# Ranking side-chain swaps in a minibinder against an RNA-binding protein

The binder covers a stretch of β-sheet on its target, an RNA-binding protein, along with the neighboring loops and the edge of a helix. This surface offers a tryptophan, several valines and a methionine-proline pair, bordered by polar and charged side chains.

Target sequence: MGDLWLGNIDEDTTDDEIREFLCKYGFPSFDSIKRVPGTGERPAAVVTFDSVEPHVLRRFQPRLHNMLWKDRKLVVQVMPERHEH

Starting binder, 94 residues: MNESDIKMRKEVAALIDELIKEVGKLAKNAKTKRKKKNYKKARKILIEARKKIFKLSLWKLFWALRIAGEKAPGEREEKFERIFQIINEEDEKQ

A model of the two together, with the target as the first chain:
Amino acid sequence: MGDLWLGNIDEDTTDDEIREFLCKYGFPSFDSIKRVPGTGERPAAVVTFDSVEPHVLRRFQPRLHNMLWKDRKLVVQVMPERHEH
Amino acid sequence: MNESDIKMRKEVAALIDELIKEVGKLAKNAKTKRKKKNYKKARKILIEARKKIFKLSLWKLFWALRIAGEKAPGEREEKFERIFQIINEEDEKQ
């Protein structure tokens, strides 16, 4: 299970727009998305891929990190794996 | 907690100590009340993460530091990026 941090996204961006954008640049379709509270002027989301490991996600990240999307410089970073029992 | 994880957390702690100082200067010199508030919040998050450096999971450590980075964008992003790289390298070993 892999989590991807998407920072500085425009707050009007829909979940479907995020999915389409990520898929356009080679990511699998995510299984869930959560909007992150407390980032202030830089709205953020975390997308989760139930069956994709973080090391696989890291292959795609470099294309998108710091890209301009909807006039904002995106943060795109793979999070460490969550460890659960 | 193995030796590699302890070594990583000590290395990240040193970088967090540097960020606390640097973000504090940004807060002191901020041109707007909004930037000053954001830098102060980032500094508070960094201090709390520093206190818990040996207790937080890698996921929670990343989460806290990424929030702090969003509140202090651009100025110290290179140092935040280095921290995230170190955390992810340790995650790949586990």

All structures and outcomes here come from a structural model, so treat them as plausible predictions that no measurement has checked. Each design makes one swap in the parent, meaning the best binder so far.

## 1. F62E

Binder F62, in helix 3, rests against target Q77, M79 and P80. With glutamate here, the design is far less likely to bind, by the model. No reliable bound arrangement emerges, plausibly because a charge is costly to bury against methionine and proline.

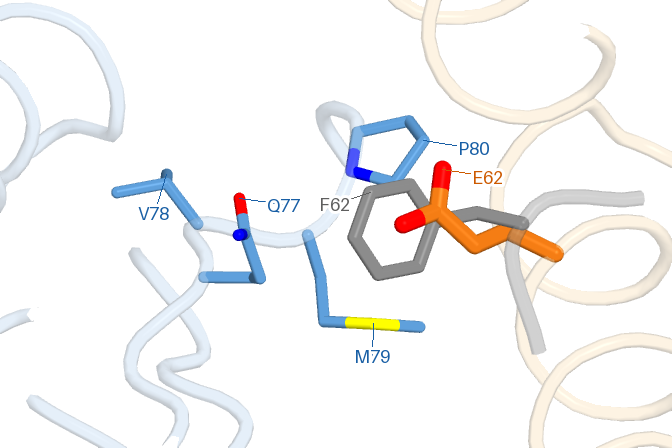
F62E near target Q77, M79 and P80, with the old side chain in gray, the new one in orange and target residues in blue. Throughout, dashed lines are the polar contacts of just the one model drawn; the text goes by what most predictions agree on, which may be fewer bonds.

## 2. E70Y

In helix 3, binder E70 touches target W5 and T39, hydrogen-bonds to W5 and forms a salt bridge with R42. Tyrosine ranks far lower, and the model cannot place this binder with confidence. A bulky, neutral ring cannot keep the salt bridge and may not fit the space.

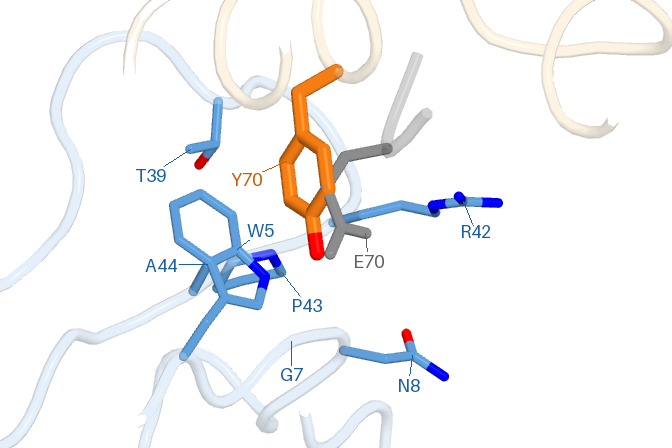
E70Y beside target W5, T39 and R42.

## 3. R66H

Binder R66, also in helix 3, lies along target W5 and V75 and hydrogen-bonds to Q77. The histidine design is inferior by the score.

H66 touches target W5 and Q77, but its hydrogen bond goes to W5, and binder E70 no longer leans on that tryptophan. A polar ring here may disturb how the helix sits around W5.

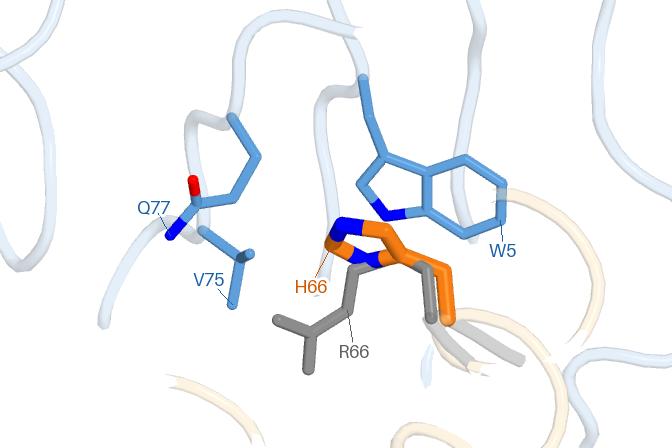
R66H with target W5, V75 and Q77.

## 4. W59D

Binder W59, in helix 3, hydrogen-bonds to target D3 and lies against M79 and R82. Aspartate ranks lower. It touches target P80 and R82 but gives up D3 and M79. A short acid probably cannot replace the indole's broad surface or its hydrogen-bond donor.

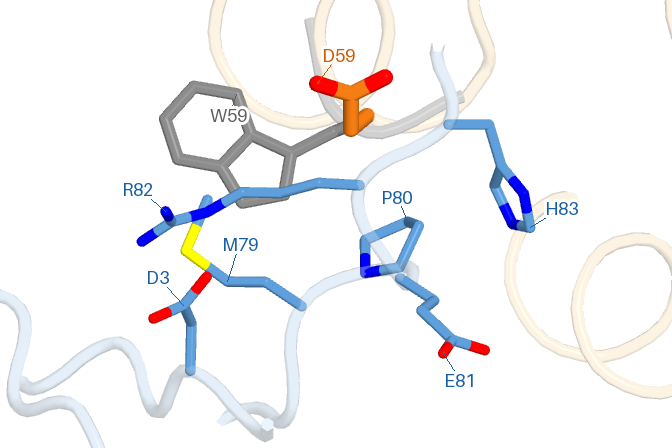
W59D among target D3, M79, P80 and R82.

## 5. W59E

This swap puts a longer acid in place of the same tryptophan, the partner of target D3, M79 and R82. By the model, the design is less likely to bind than the parent.

E59 keeps only target R82, and binder R66 loses its hydrogen bond to target Q77. Both acids fall short, which suggests that the trouble lies in their chemistry more than their reach.

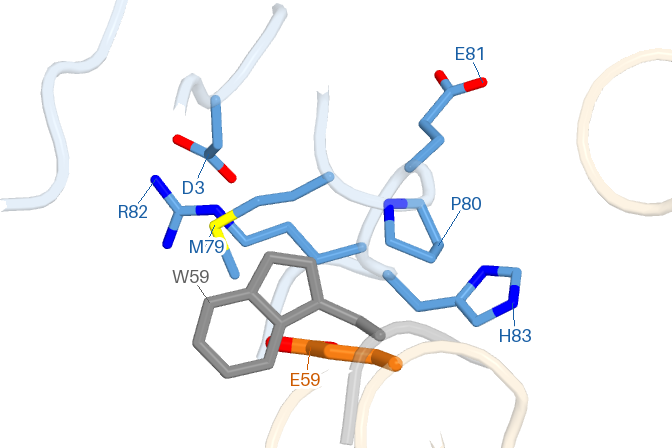
W59E among target D3, M79 and R82.

## 6. E81D

Binder E81, in helix 4, hydrogen-bonds to target H65 and Q77. Aspartate ranks about level with the parent and is not kept. The shorter side chain holds only Q77, so the bond to H65 seems to contribute little.

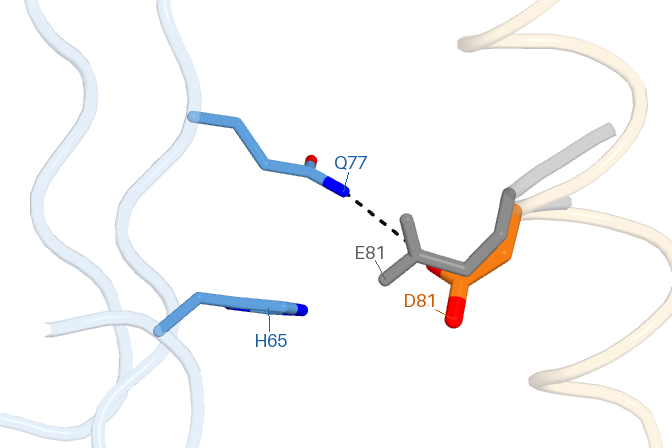
Binder swap E81D next to target H65 and Q77.

## 7. N88Y

Further along helix 4, binder N88 hydrogen-bonds to target R58. Tyrosine is about equal by the score, so the parent stays.

Y88 leans on target R58 and hydrogen-bonds to the V78 backbone. Meanwhile, packing is lost between binder E70 and target T39, and between binder E92 and target R58. The gains and losses may simply cancel.

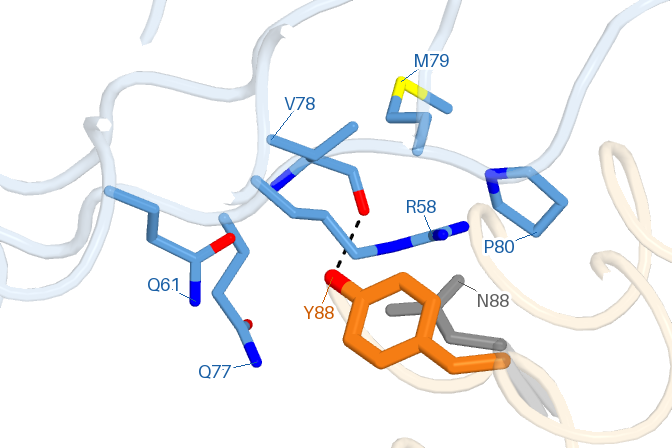
N88Y near target R58 and V78.

## 8. F62H

Histidine replaces the binder phenylalanine that meets target Q77, M79 and P80. The design ranks lower.

H62 still reaches M79 and P80 but not Q77, and binder R66 now touches target Q77 without hydrogen-bonding to it. A smaller, more polar ring is probably a poorer match for this greasy patch.

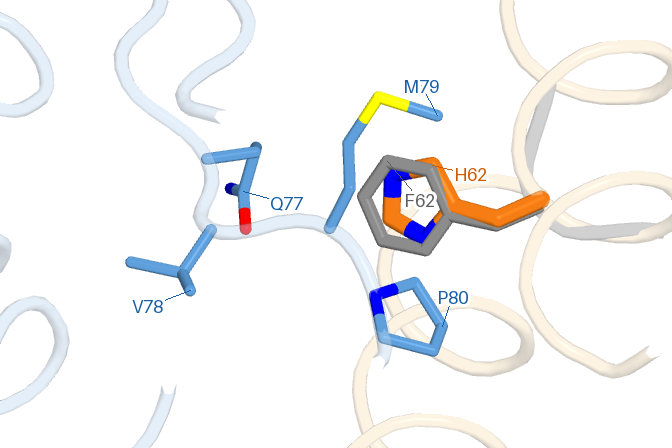
F62H beside target Q77, M79 and P80.

## 9. P73A

Binder P73 sits in the loop between helices 3 and 4, against target R42. With alanine, the design is more likely to bind, by the model, and becomes the parent.

A73 only grazes R42, and binder R66 now lies near that same target arginine, bringing two positive charges together. These contacts do not explain the gain. Freeing the loop from proline's backbone constraint is one possibility.

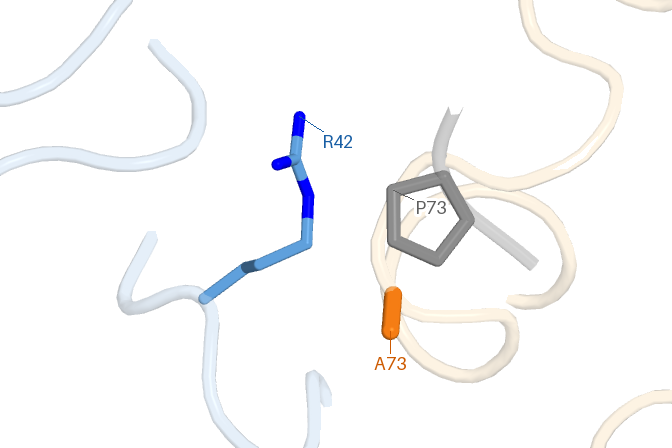
P73A next to target R42.

## 10. D91Y

Binder D91, in helix 4, makes a salt bridge with target R58, touches P80 and hydrogen-bonds to the backbone of target E81. Tyrosine is inferior to the P73A parent by the score.

Y91 touches target P80 and E81 and hydrogen-bonds to the latter, but the salt bridge is gone. Binder L58 also loses target P80, and binder N88 loses its bond to the target V78 backbone. The charge pair may help seat this end of the helix.

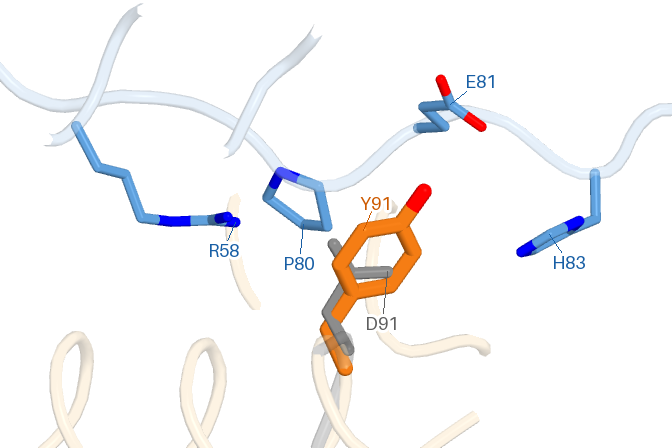
D91Y with target R58, P80 and E81.

## 11. E77W

Binder E77, in helix 4, makes only glancing contact with target V75 and Q77. Tryptophan ranks far lower.

W77 finds no lasting partner on the target, and binder N88 stops resting against target R58. That hardly accounts for so large a drop. Losing a negative charge near the target's basic residues may contribute.

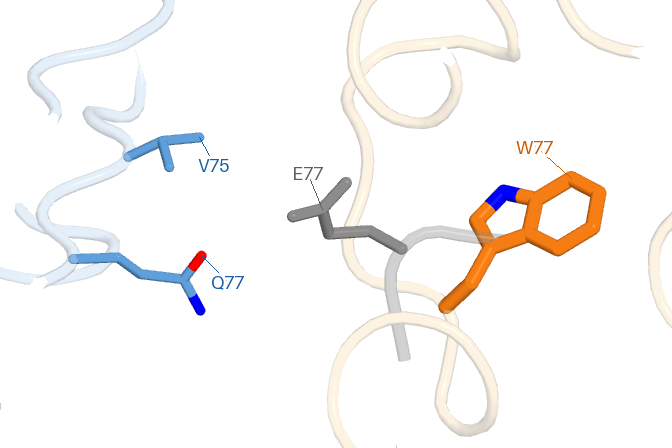
Binder swap E77W near target V75 and Q77.

## 12. F62Y

In the current parent, binder F62 contacts target M79 and P80, and this swap adds a hydroxyl to its ring. The model makes the design far less likely to bind.

Y62 keeps both contacts, but binder R66 loses its hydrogen bond to target Q77, and binder R34 loses its packing against target E41. Taken with glutamate and histidine, this suggests that position 62 tolerates polar groups poorly.

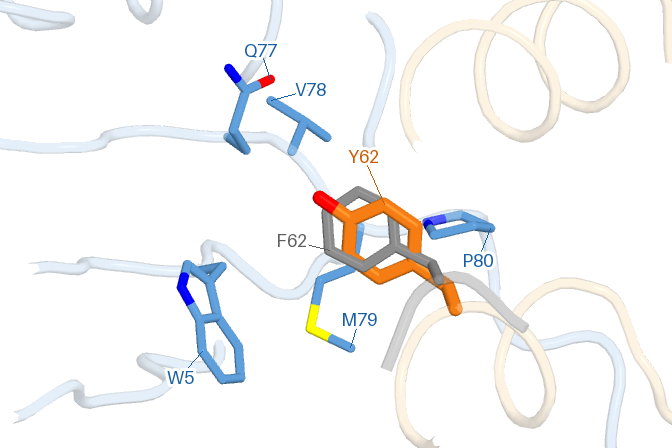
F62Y among target W5, Q77, M79 and P80.

## 13. R66A

In the parent, binder R66 touches target W5, hydrogen-bonds to Q77 and sits close to the positive R42. Alanine is superior by the score and is carried forward with P73A.

A66 still touches W5, and three neighbors gain contacts: binder W59 with target P80, binder F62 with target Q77, and binder I67 with target V36. Removing both bulk and charge repulsion probably lets helix 3 settle closer. Histidine, tried in the earlier parent, may have been too bulky to allow this.

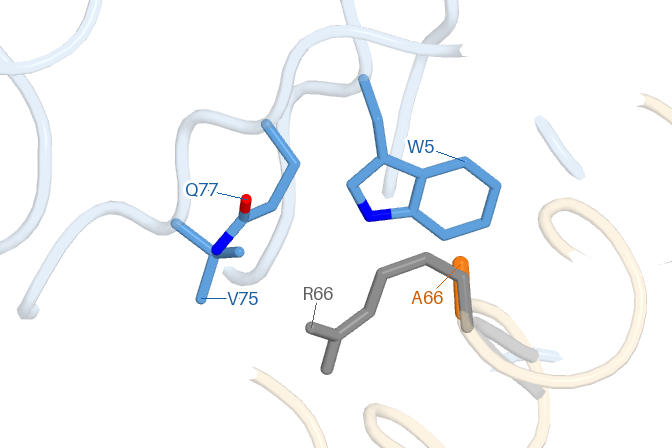
R66A with target W5, V75 and Q77.

## 14. I87T

Binder I87, in helix 4, rests on target P80. Threonine ranks lower. It has no persistent target contact, and binder W59 loses both its hydrogen bond to target D3 and its contact with P80. Isoleucine likely supports the nonpolar cluster around that proline.

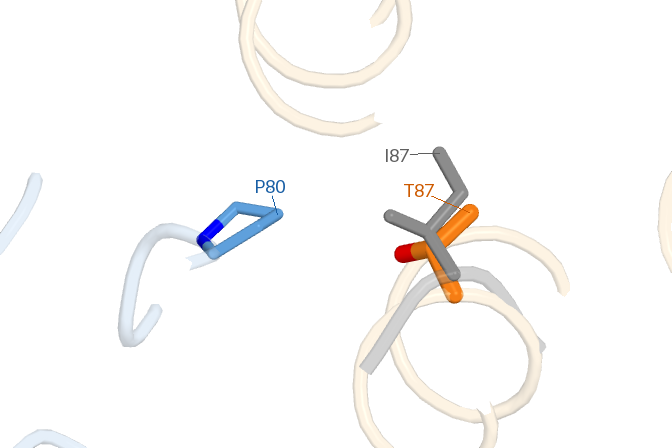
I87T beside target P80.

## 15. K71L

Binder K71, late in helix 3, lies against the target loop at G38 and T39. Leucine ranks higher and joins P73A and R66A in the parent.

L71 touches only T39, which binder I67 now reaches as well. A compact nonpolar side chain may suit the threonine's methyl group better than a flexible, charged lysine does.

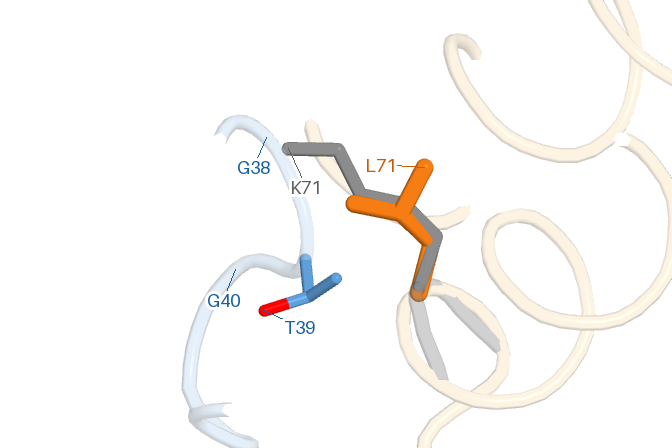
K71L near target G38, T39 and G40.

## 16. W63L

Binder W63, in helix 3, spans target W5, V36, V46 and M79. With leucine, the design is about as likely to bind, by the model, and the parent is retained. L63 keeps W5 and M79 but loses both valines, so a smaller hydrophobic side chain appears to be enough.

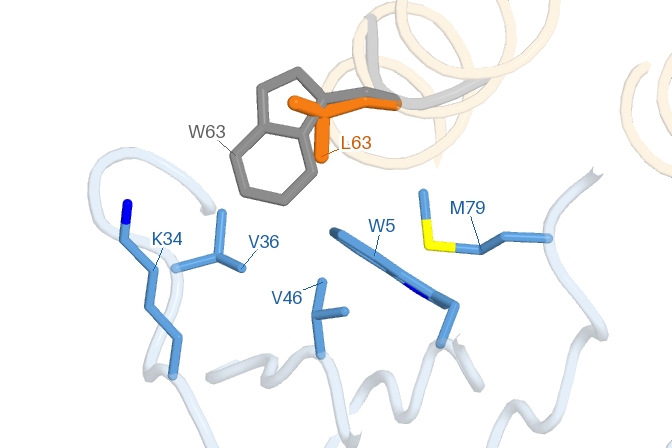
W63L among target W5, V36, V46 and M79.

## What this target wants from a binder

The best design is number 15, which carries R66A, K71L and P73A. It ranks far higher than the start, and its interface is predicted with confidence.

Final sequence: MNESDIKMRKEVAALIDELIKEVGKLAKNAKTKRKKKNYKKARKILIEARKKIFKLSLWKLFWALAIAGELAAGEREEKFERIFQIINEEDEKQ

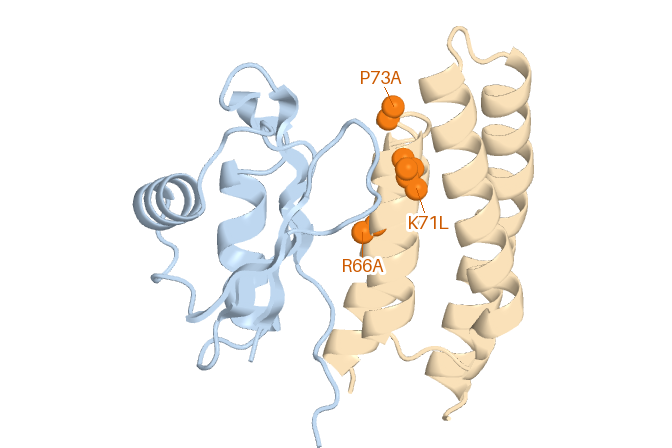
The whole final complex, with the target in pale blue, the binder in pale orange and the side chains from R66A, K71L and P73A as orange spheres.

The predictions favor a largely nonpolar helix 3 face laid across target W5, M79 and P80. On the binder, that means tryptophan at 59, phenylalanine at 62 and either tryptophan or leucine at 63, supported by I87 from helix 4. They also favor a small alanine at 66 against target W5, leucine at 71 against target T39, and alanine over proline at loop position 73.

Around that face, the model prefers acids that pair with the target's basic residues. In the final complex, binder E70, E77 and D91 form salt bridges with target R42, K73 and R58, respectively. Binder positions 81 and 88 look more forgiving, accepting aspartate and tyrosine respectively with little change.

By these predictions, the binder should avoid polar groups at 62, acids at 59, histidine at 66, threonine at 87, and large aromatics in place of the acids at 70, 77 and 91.